# Minibinder mutations at a helical site on ATP synthase subunit delta

An aspartate at the end of a helix distinguishes this site on ATP synthase subunit delta from Pediococcus: both a helix and a strand of the starting 63-residue minibinder reach it. All structures and binding outcomes here are computational estimates, and none has been measured.

Target sequence (possibly a single domain): MSLDKTTIAKRYSKALFEIVSEKGQRDETRAELNQIQQVFNDNEGLGKILTDKGLEQNQKLEILNILTKDASNYVGNLIKMTFDYGRMDYLTAIIDEFNNLCDADEKIVRAKVVSAIPLSDQQLDKMAEQFAKRLKVSEVVLDSEVDDSIIGGAIIKTDSLIYDGSIQTQINQIRQRLIG

Starting binder: MKKEKKSKKSWLRKIQFKIASIVVTLLKKSGRKDIKFYFKLSDKNDKEIKGKVKDGKIYELKN

Computed backbone of the complex, before any changes:
Amino acid sequence: MSLDKTTIAKRYSKALFEIVSEKGQRDETRAELNQIQQVFNDNEGLGKILTDKGLEQNQKLEILNILTKDASNYVGNLIKMTFDYGRMDYLTAIIDEFNNLCDADEKIVRAKVVSAIPLSDQQLDKMAEQFAKRLKVSEVVLDSEVDDSIIGGAIIKTDSLIYDGSIQTQINQIRQRLIG
Amino acid sequence: MKKEKKSKKSWLRKIQFKIASIVVTLLKKSGRKDIKFYFKLSDKNDKEIKGKVKDGKIYELKN
């Protein structure tokens, strides 16, 4: 992979990763991209063919439509933009880098712990170990916040997941079971 | 969830066939002999057929 290819792949993948992570669509997006990548793996040379300016545009656009027809807006826009800029031969590298970002993030999770009283360093370390085990990641880094409006327990927040062990949430969960 | 995975695998087989067909047609019309294209198709029983396009003709590749 050339320096230009690697730089471009990292820029595109990082931009996509940040947007879909913010929107909570990371897993969906990863699954879509892996399907697209499989198409390119099973059609060796497809990326170069779609990039080749000497080949008829109408049929390349037909392939592009097939790839984007059922895609999410973000994946569809990535594919269209990559095609418009003549970068379709970089698409698998973009997907590889997106997957690398997902894998790296899943290994280290940053979360906030909101509790009614300050937690000791020992309590935070034990909680991080247990949460890392639960999430199947290598490490969880916890930032502690105090919110005395919480009646008890703690709330653990990540960028895409909230685990709420507060007493108020437990009461609401029981209430939902009785209604439902 | 399991239905979604099976639907996605069926979608991939259909897309794979369509894309390979369009590429073969594109390469035949172009008259280009310098372009290498290799494809892999799967049927619903997961049996794989591999091929390539050379000089506008399709050849099955054997393992």
């Amino acid at each position: 992979m050339s320096l230009d290819k690697t730089t471009i792949a990292k820029r595109y993948s990082k931009a996509l990763f940040e947007i879909v992570s913010e929107k909570g669509q990371r897993d969906e997006t990863r699954a879509e991209l892996n399907q697209i990548q499989q198409v390119f793996n099973d059609n060796e040379g497809l990326g170069k063919i779609l990039t080749d300016k000497g080949l008829e545009q109408n049929q390349k656009l037909e392939i592009l439509n097939i790839l984007t027809k059922d895609a999410s807006n973000y994946v569809g826009n990535l594919i269209k933009m990559t095609f418009d800029y003549g970068r379709m031969d970089y698409l698998t590298a973009i997907i590889d880098e997106f997957n690398n970002l997902c894998d790296a993030d899943e290994k280290i999770v940053r979360a906030k712990v909101v509790s009614a009283i300050p937690l000791s360093d020992q309590q935070l370390d034990k909680m991080a170990e247990q949460f890392a085990k639960r999430l199947k990641v290598s490490e969880v880094v916890l930032d502690s916040e105090v919110d005395d409006s919480i009646i008890g327990g703690a709330i653990i927040k990540t960028d895409s997941l909230i685990y709420d062990g507060s007493i108020q949430t437990q009461i609401n969960q029981i209430r939902q079971r009785l209604i439902g | 969830m399991k239905k979604e995975k099976k639907s996605k695998k069926s979608w991939l087989r259909k897309i794979q066939f369509k894309i390979a067909s369009i590429v073969v047609t594109l390469l035949k019309k172009s008259g280009r002999k310098d372009i290498k294209f290799y494809f892999k198709l799967s049927d619903k029983n997961d049996k794989e057929i591999k091929g390539k396009v050379k000089d506008g003709k399709i050849y099955e590749l054997k393992n």

The aspartate is target D42. Each step mutates the template, the best design so far, which carries over unchanged unless a replacement is stated. Residues belong to the binder unless labelled as the target's.

## Step 1: L26I and K36D

Helix residue L26 rests against target L55, E56 and Q59, while loop residue K36 grazes target E44 and G45. Upon mutation, the complex is predicted to form about as readily. I26 keeps target L55 and Q59, and D36 stays peripheral, which probably makes the charge reversal tolerable.

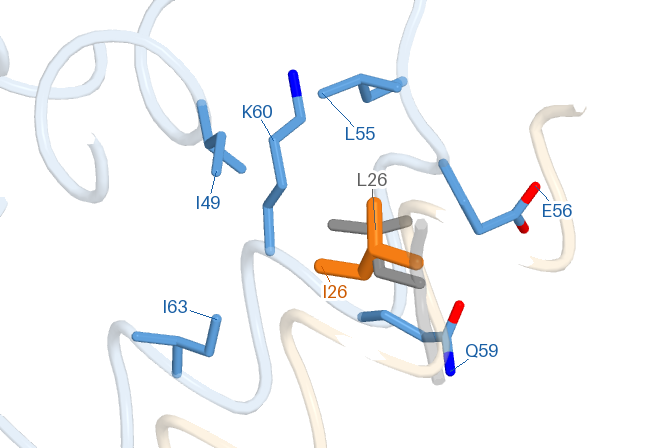
L26I near target L55, E56 and Q59, with the old side chain gray, the new one orange and target residues blue. These views use one predicted model apiece and draw its polar contacts as dashes; a bond that most other predictions lack is treated as absent in the text.

## Step 2: K36H and F37K

Beside the peripheral K36, strand residue F37 lies against target N43 and I49. Following these mutations, the binder is expected to bind far less tightly. Neither new residue holds a contact, and the strand shifts, with F39 taking over F37's partners. Lysine is probably a poor cover for the nonpolar target I49.

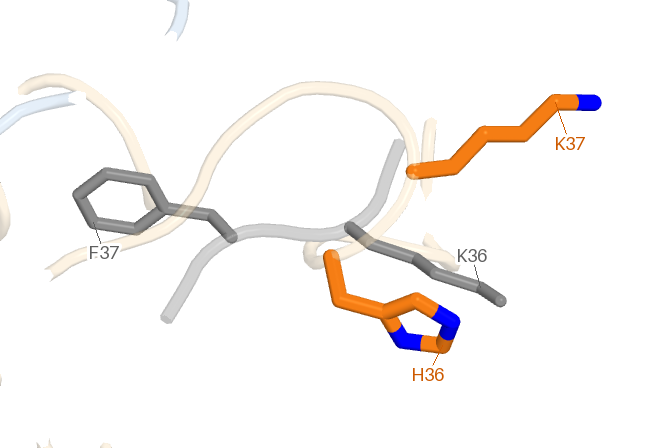
F37K and K36H, with the old binder laid onto the new pose and no target residue close enough to draw.

## Step 3: F37S, Y38I and F39T

F37 covers target I49, Y38 pairs its backbone with target E44, and F39 skims target D42 and N43. Introducing these mutations gives a large decline in predicted binding. I38 keeps the pairing and T39 hydrogen-bonds to target N43, but S37 scarcely reaches target I49, and K40 loses its salt bridge to target D42. Removing aromatic bulk plausibly undermines the strand's packing.

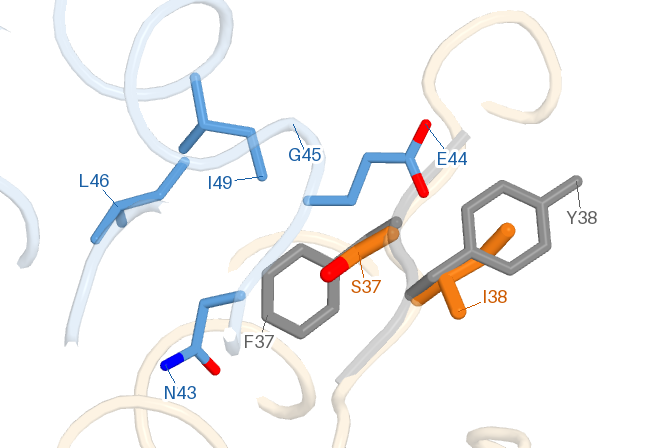
F37S and Y38I near target N43, E44 and I49.

## Step 4: R32S and Y38W

Loop residue R32 forms a salt bridge with target D52, and Y38 lies along target E44. The variant's affinity is estimated to be far below the template's. W38 preserves the tyrosine's contacts while S32 makes none, so the lost charge pair is the likelier cause.

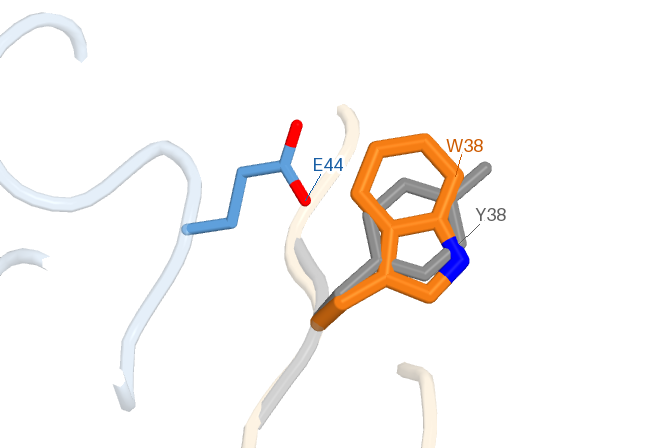
Y38W beside target E44.

## Step 5: S30I and Y38K

S30, at the helix end, brushes target L55, while Y38 pairs with target E44. With these mutations, the binder ends up binding worse in the prediction. I30 packs against target L55, K38 keeps the pairing, and W11 gains a hydrogen bond to target D70. These contacts do not explain the decline.

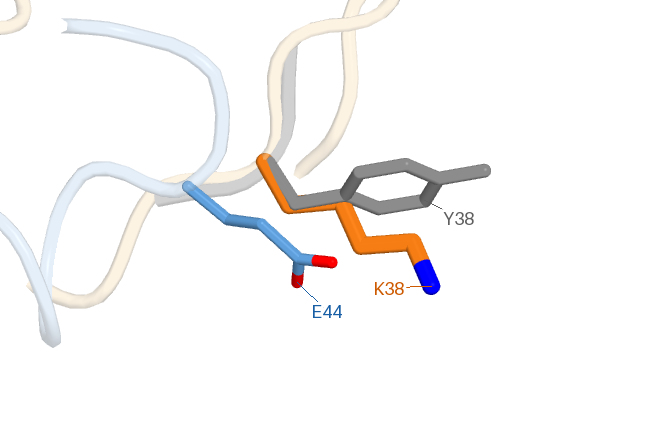
Y38K beside target E44.

## Step 6: Q16Y, I19Q and F37S

On the helix, Q16 hydrogen-bonds to target D42 and N43, and I19 sits among target L46, I63, I66 and L67. F37 covers target I49. Upon mutation, the complex is predicted to form much less readily. No reliable pose emerges, perhaps because two hydrophobic anchors turn polar while a bulky ring enters a polar site.

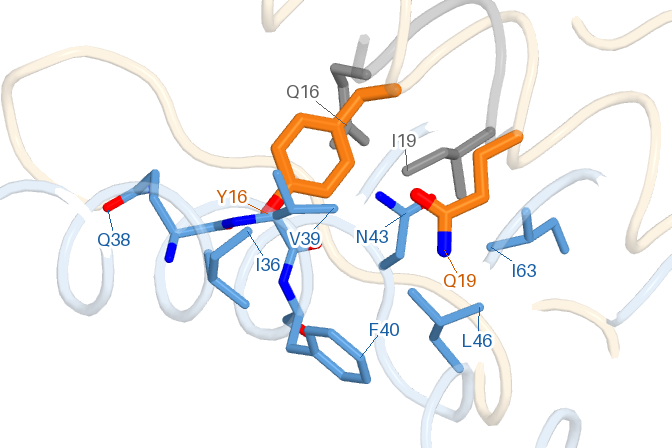
I19Q and Q16Y, laid onto the earlier design's pose, near target V39, N43, L46 and I63.

## Step 7: L12I and Q16S

Helix residue L12 touches target Q35, one turn from Q16's bonds to target D42 and N43. Following these mutations, the binder is expected to bind more tightly, and it becomes the template. I12 also reaches target Q38, S16 bonds to both of glutamine's partners, and W11 gains target V39 and D70. The helix may seat more snugly, though neither mutation is isolated.

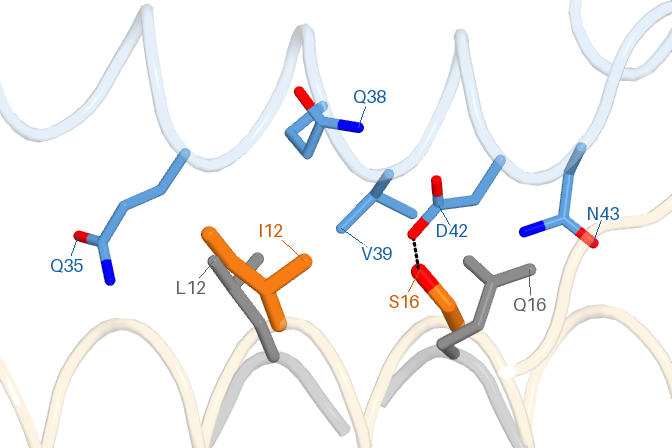
Q16S and L12I near target Q35, Q38, D42 and N43.

## Step 8: I22L, L27M and F37R

On the helix, I22 meets target E62 and I63, and L27 meets target I49 and L55. F37 contacts target N43, E44 and I49. Introducing these mutations brings a steep fall in predicted binding. L22 keeps its partners, but M27 disengages and R37 only skims target E44. Uncovering target I49 from both sides is a likely cause.

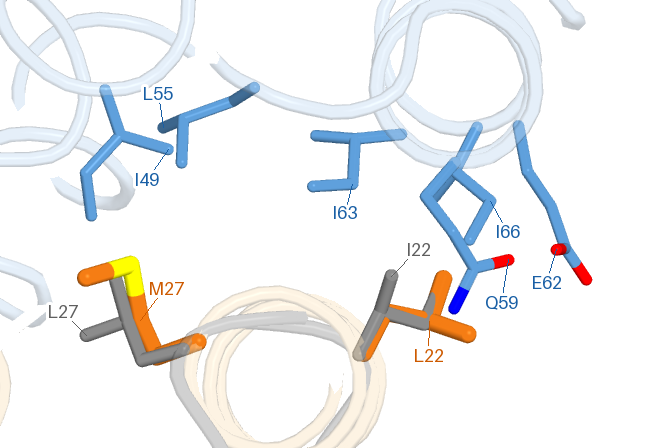
I22L and L27M near target I49, L55, E62 and I63.

## Step 9: V23T, L26M and Y38S

Helix residue V23 lightly touches target L46, I49 and I63, L26 meets target L55, E56 and Q59, and Y38 pairs with target E44. The variant's estimated affinity is close to the template's. T23 packs against target I49, and M26 against target Q59 and K60. S38 retains the backbone bond, suggesting that the ring is dispensable.

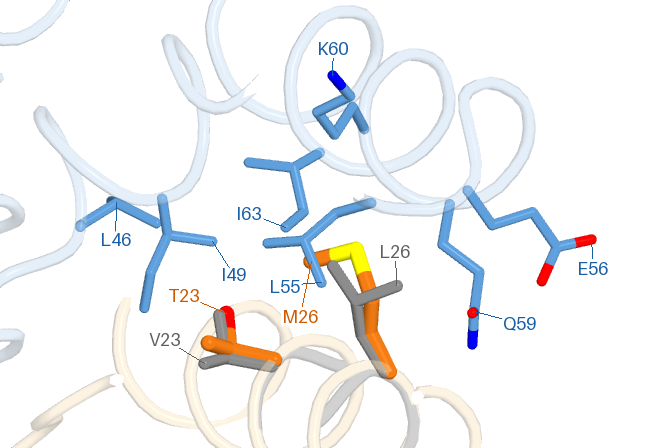
L26M and V23T near target I49, Q59 and K60.

## Step 10: E4F, I19V and Y38S

Loop residue E4 has no stable partner, I19 occupies the hydrophobic patch around target L46, and Y38 pairs with target E44. The binder ends up with predicted binding much as before. F4 just reaches target A31, and S38 keeps the pairing. V19 trades target I66 and L67 for N43 but retains L46 and I63, which apparently suffices.

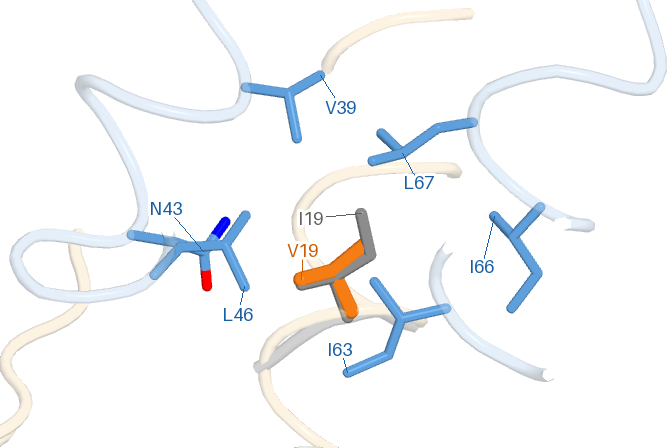
I19V near target N43, L46, I63 and I66.

## Step 11: S16N and T25S

S16 bonds to target D42 and N43, while helix residue T25 grazes target Q59. Upon mutation, the complex is computed to form about as readily. N16 hydrogen-bonds to both of serine's partners, and S25 to target Q59. Asparagine, also compact and neutral, seems to fill serine's role.

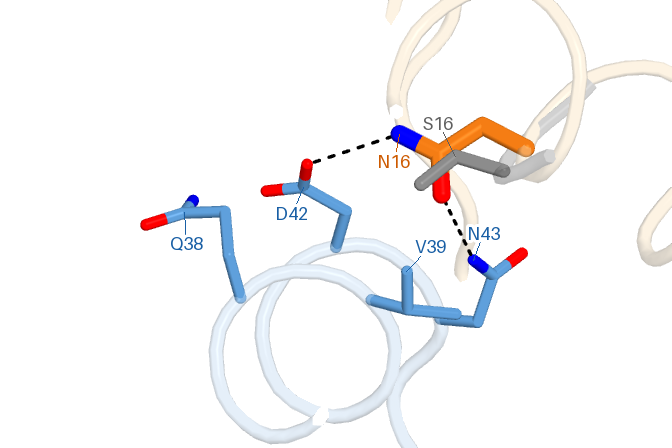
S16N near target D42 and N43.

## Step 12: L26P, K29Q and Y38Q

L26 lies on target L55, E56 and Q59, helix residue K29 skims the latter two, and Y38 pairs with target E44. Following these mutations, the binder is expected to bind much less tightly. The new Q38 keeps the pairing, but P26 retains only target Q59, Q29 disengages, and R32 loses target D52. Proline probably distorts the helix and displaces the following loop.

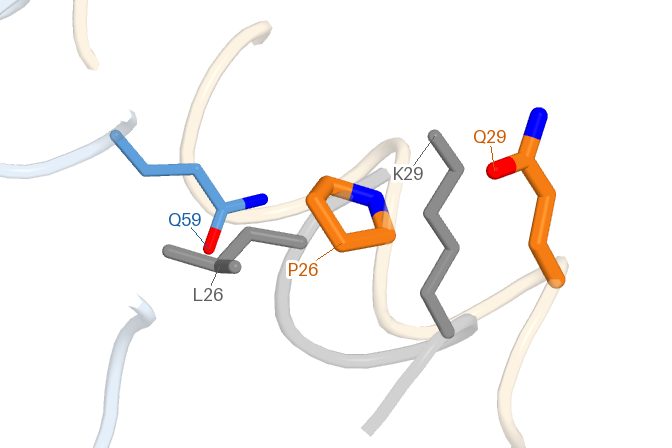
L26P and K29Q near target Q59, with the old binder laid onto the new pose.

## Step 13: K8L, W11R and S30K

Helix residue K8 packs against and hydrogen-bonds to target Q35, W11 engages target Q35, V39 and D70, and S30 brushes target L55. Introducing these mutations yields a decline in predicted binding. L8 keeps only the packing, R11 barely reaches target Q35, and K30 has no partner. Losing the indole, which both packs and donates a hydrogen bond, may matter most.

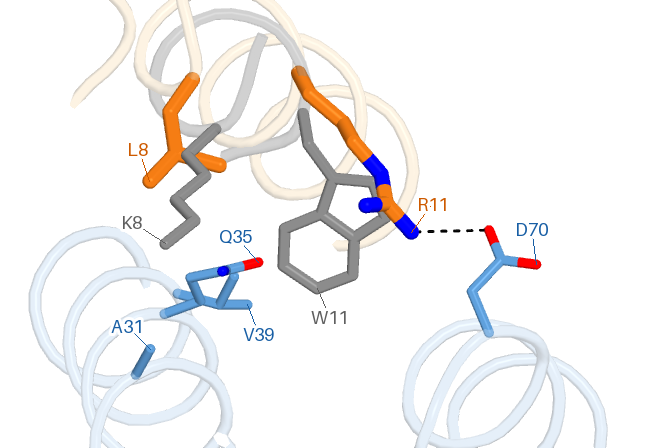
W11R and K8L near target Q35, V39 and D70.

## Step 14: L26V and K40R

L26 contacts target L55, E56 and Q59, and strand residue K40 packs and pairs its backbone with target D42. The variant's affinity is estimated to be similar to the template's. V26 holds target L55 and Q59, and R40 keeps the backbone bond, so the important contacts seem to survive.

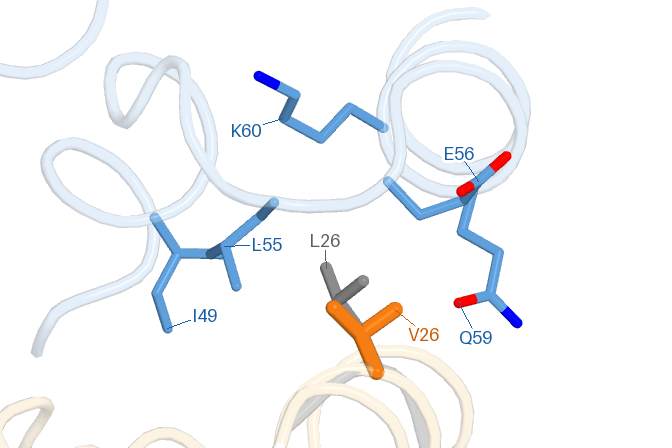
L26V near target L55, E56 and Q59.

## Step 15: E4F, K8E and I19V

E4 is unengaged, K8 contacts target Q35, and I19 sits in the hydrophobic patch. The binder ends up binding better in the prediction and becomes the template. F4 now lies across target N34, Q35 and Q38, K2 reaches target N34, E8 still touches target Q35, and V19 packs as in step 10. That step paired E4F and I19V with Y38S and was neutral, so E8 may help seat the N-terminus, although retaining Y38 could also contribute.

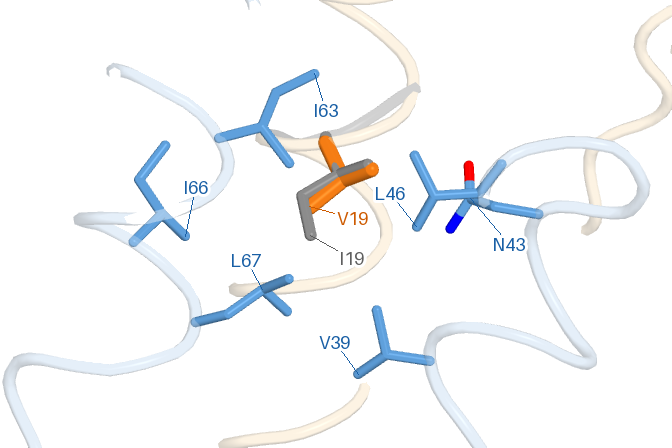
I19V near target N43, L46 and I63.

## Step 16: S16D, L27Q and R32L

S16 bonds to target D42 and N43, L27 covers target I49 and L55, and R32 pairs with target D52. Upon mutation, the complex is predicted to form far less readily. No dependable pose is found. Repulsion from target D42, lost hydrophobic cover and a missing salt bridge could each contribute.

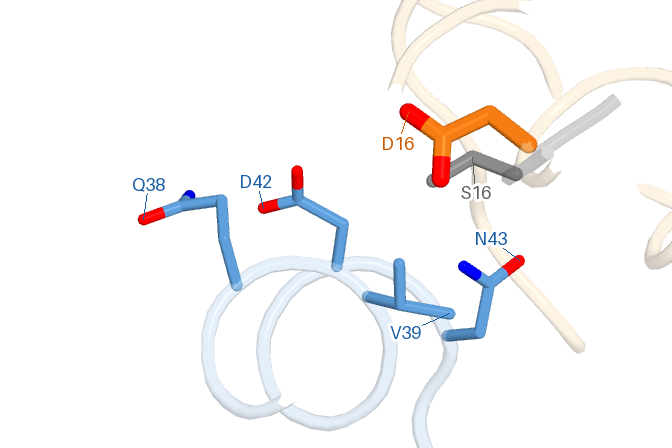
S16D near target D42 and N43.

## Step 17: I15V, I22A and F37Y

Helix residue I15 touches target V39 and I66, I22 touches target Q59, E62 and I63, and F37 touches target N43, E44 and I49. Following these mutations, the binder is expected to bind about as tightly. V15 keeps only target V39, and A22 only target I63. Y37 still covers target I49 and hydrogen-bonds to target N43, perhaps offsetting the trimmed packing.

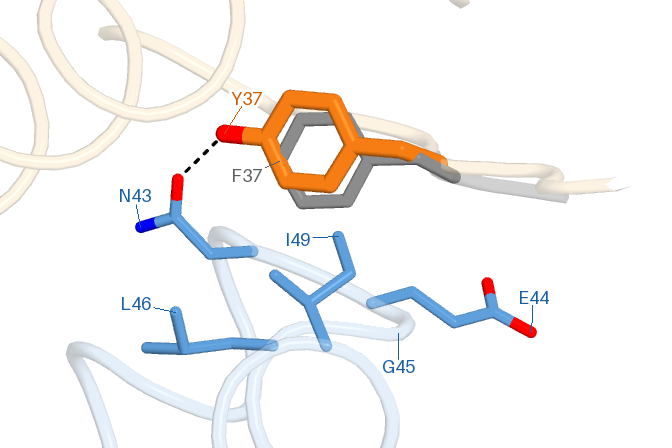
F37Y near target N43, E44 and I49.

## What the predictions favor

The best design comes from step 15 and carries E4F, K8E, L12I, Q16S and I19V. Its interface is modelled with confidence, and its predicted binding far exceeds the starting binder's.

Final binder: MKKFKKSEKSWIRKISFKVASIVVTLLKKSGRKDIKFYFKLSDKNDKEIKGKVKDGKIYELKN

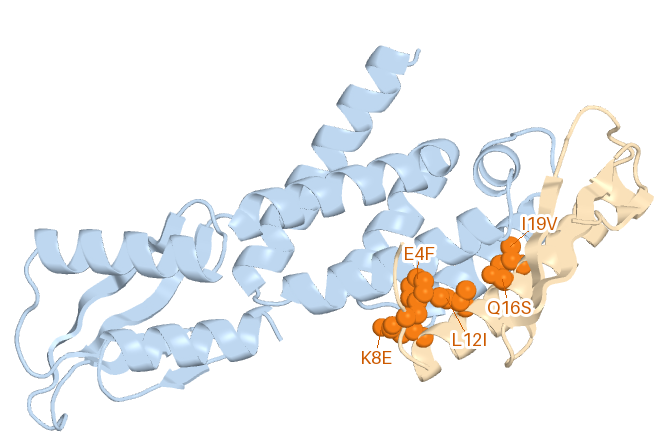
The final complex, with the target pale blue, the binder pale orange and side chains that differ from the start as orange spheres.

Because mutations came in groups, individual preferences remain inferences. The predictions favor a nonpolar helix face at positions 15, 19, 22, 26 and 27 over target V39, L46, I49, L55, I63 and I66, with smaller side chains tolerated at the first four. F4, W11 and I12 extend this packing around target Q35.

Around target D42 and N43, they favor a compact, neutral hydrogen-bonding residue at 16, such as serine or asparagine. Position 37 suits phenylalanine or tyrosine over target I49, and R32 supplies a positive charge for target D52. Positions 38 and 40 appear to contribute mainly through backbone pairing with target E44 and D42.

The changes to avoid, each seen only in variants predicted to bind worse, are lysine, arginine or serine at 37, tyrosine or aspartate at 16, glutamine at 19, proline at 26, and replacement of W11, L27, S30 or R32.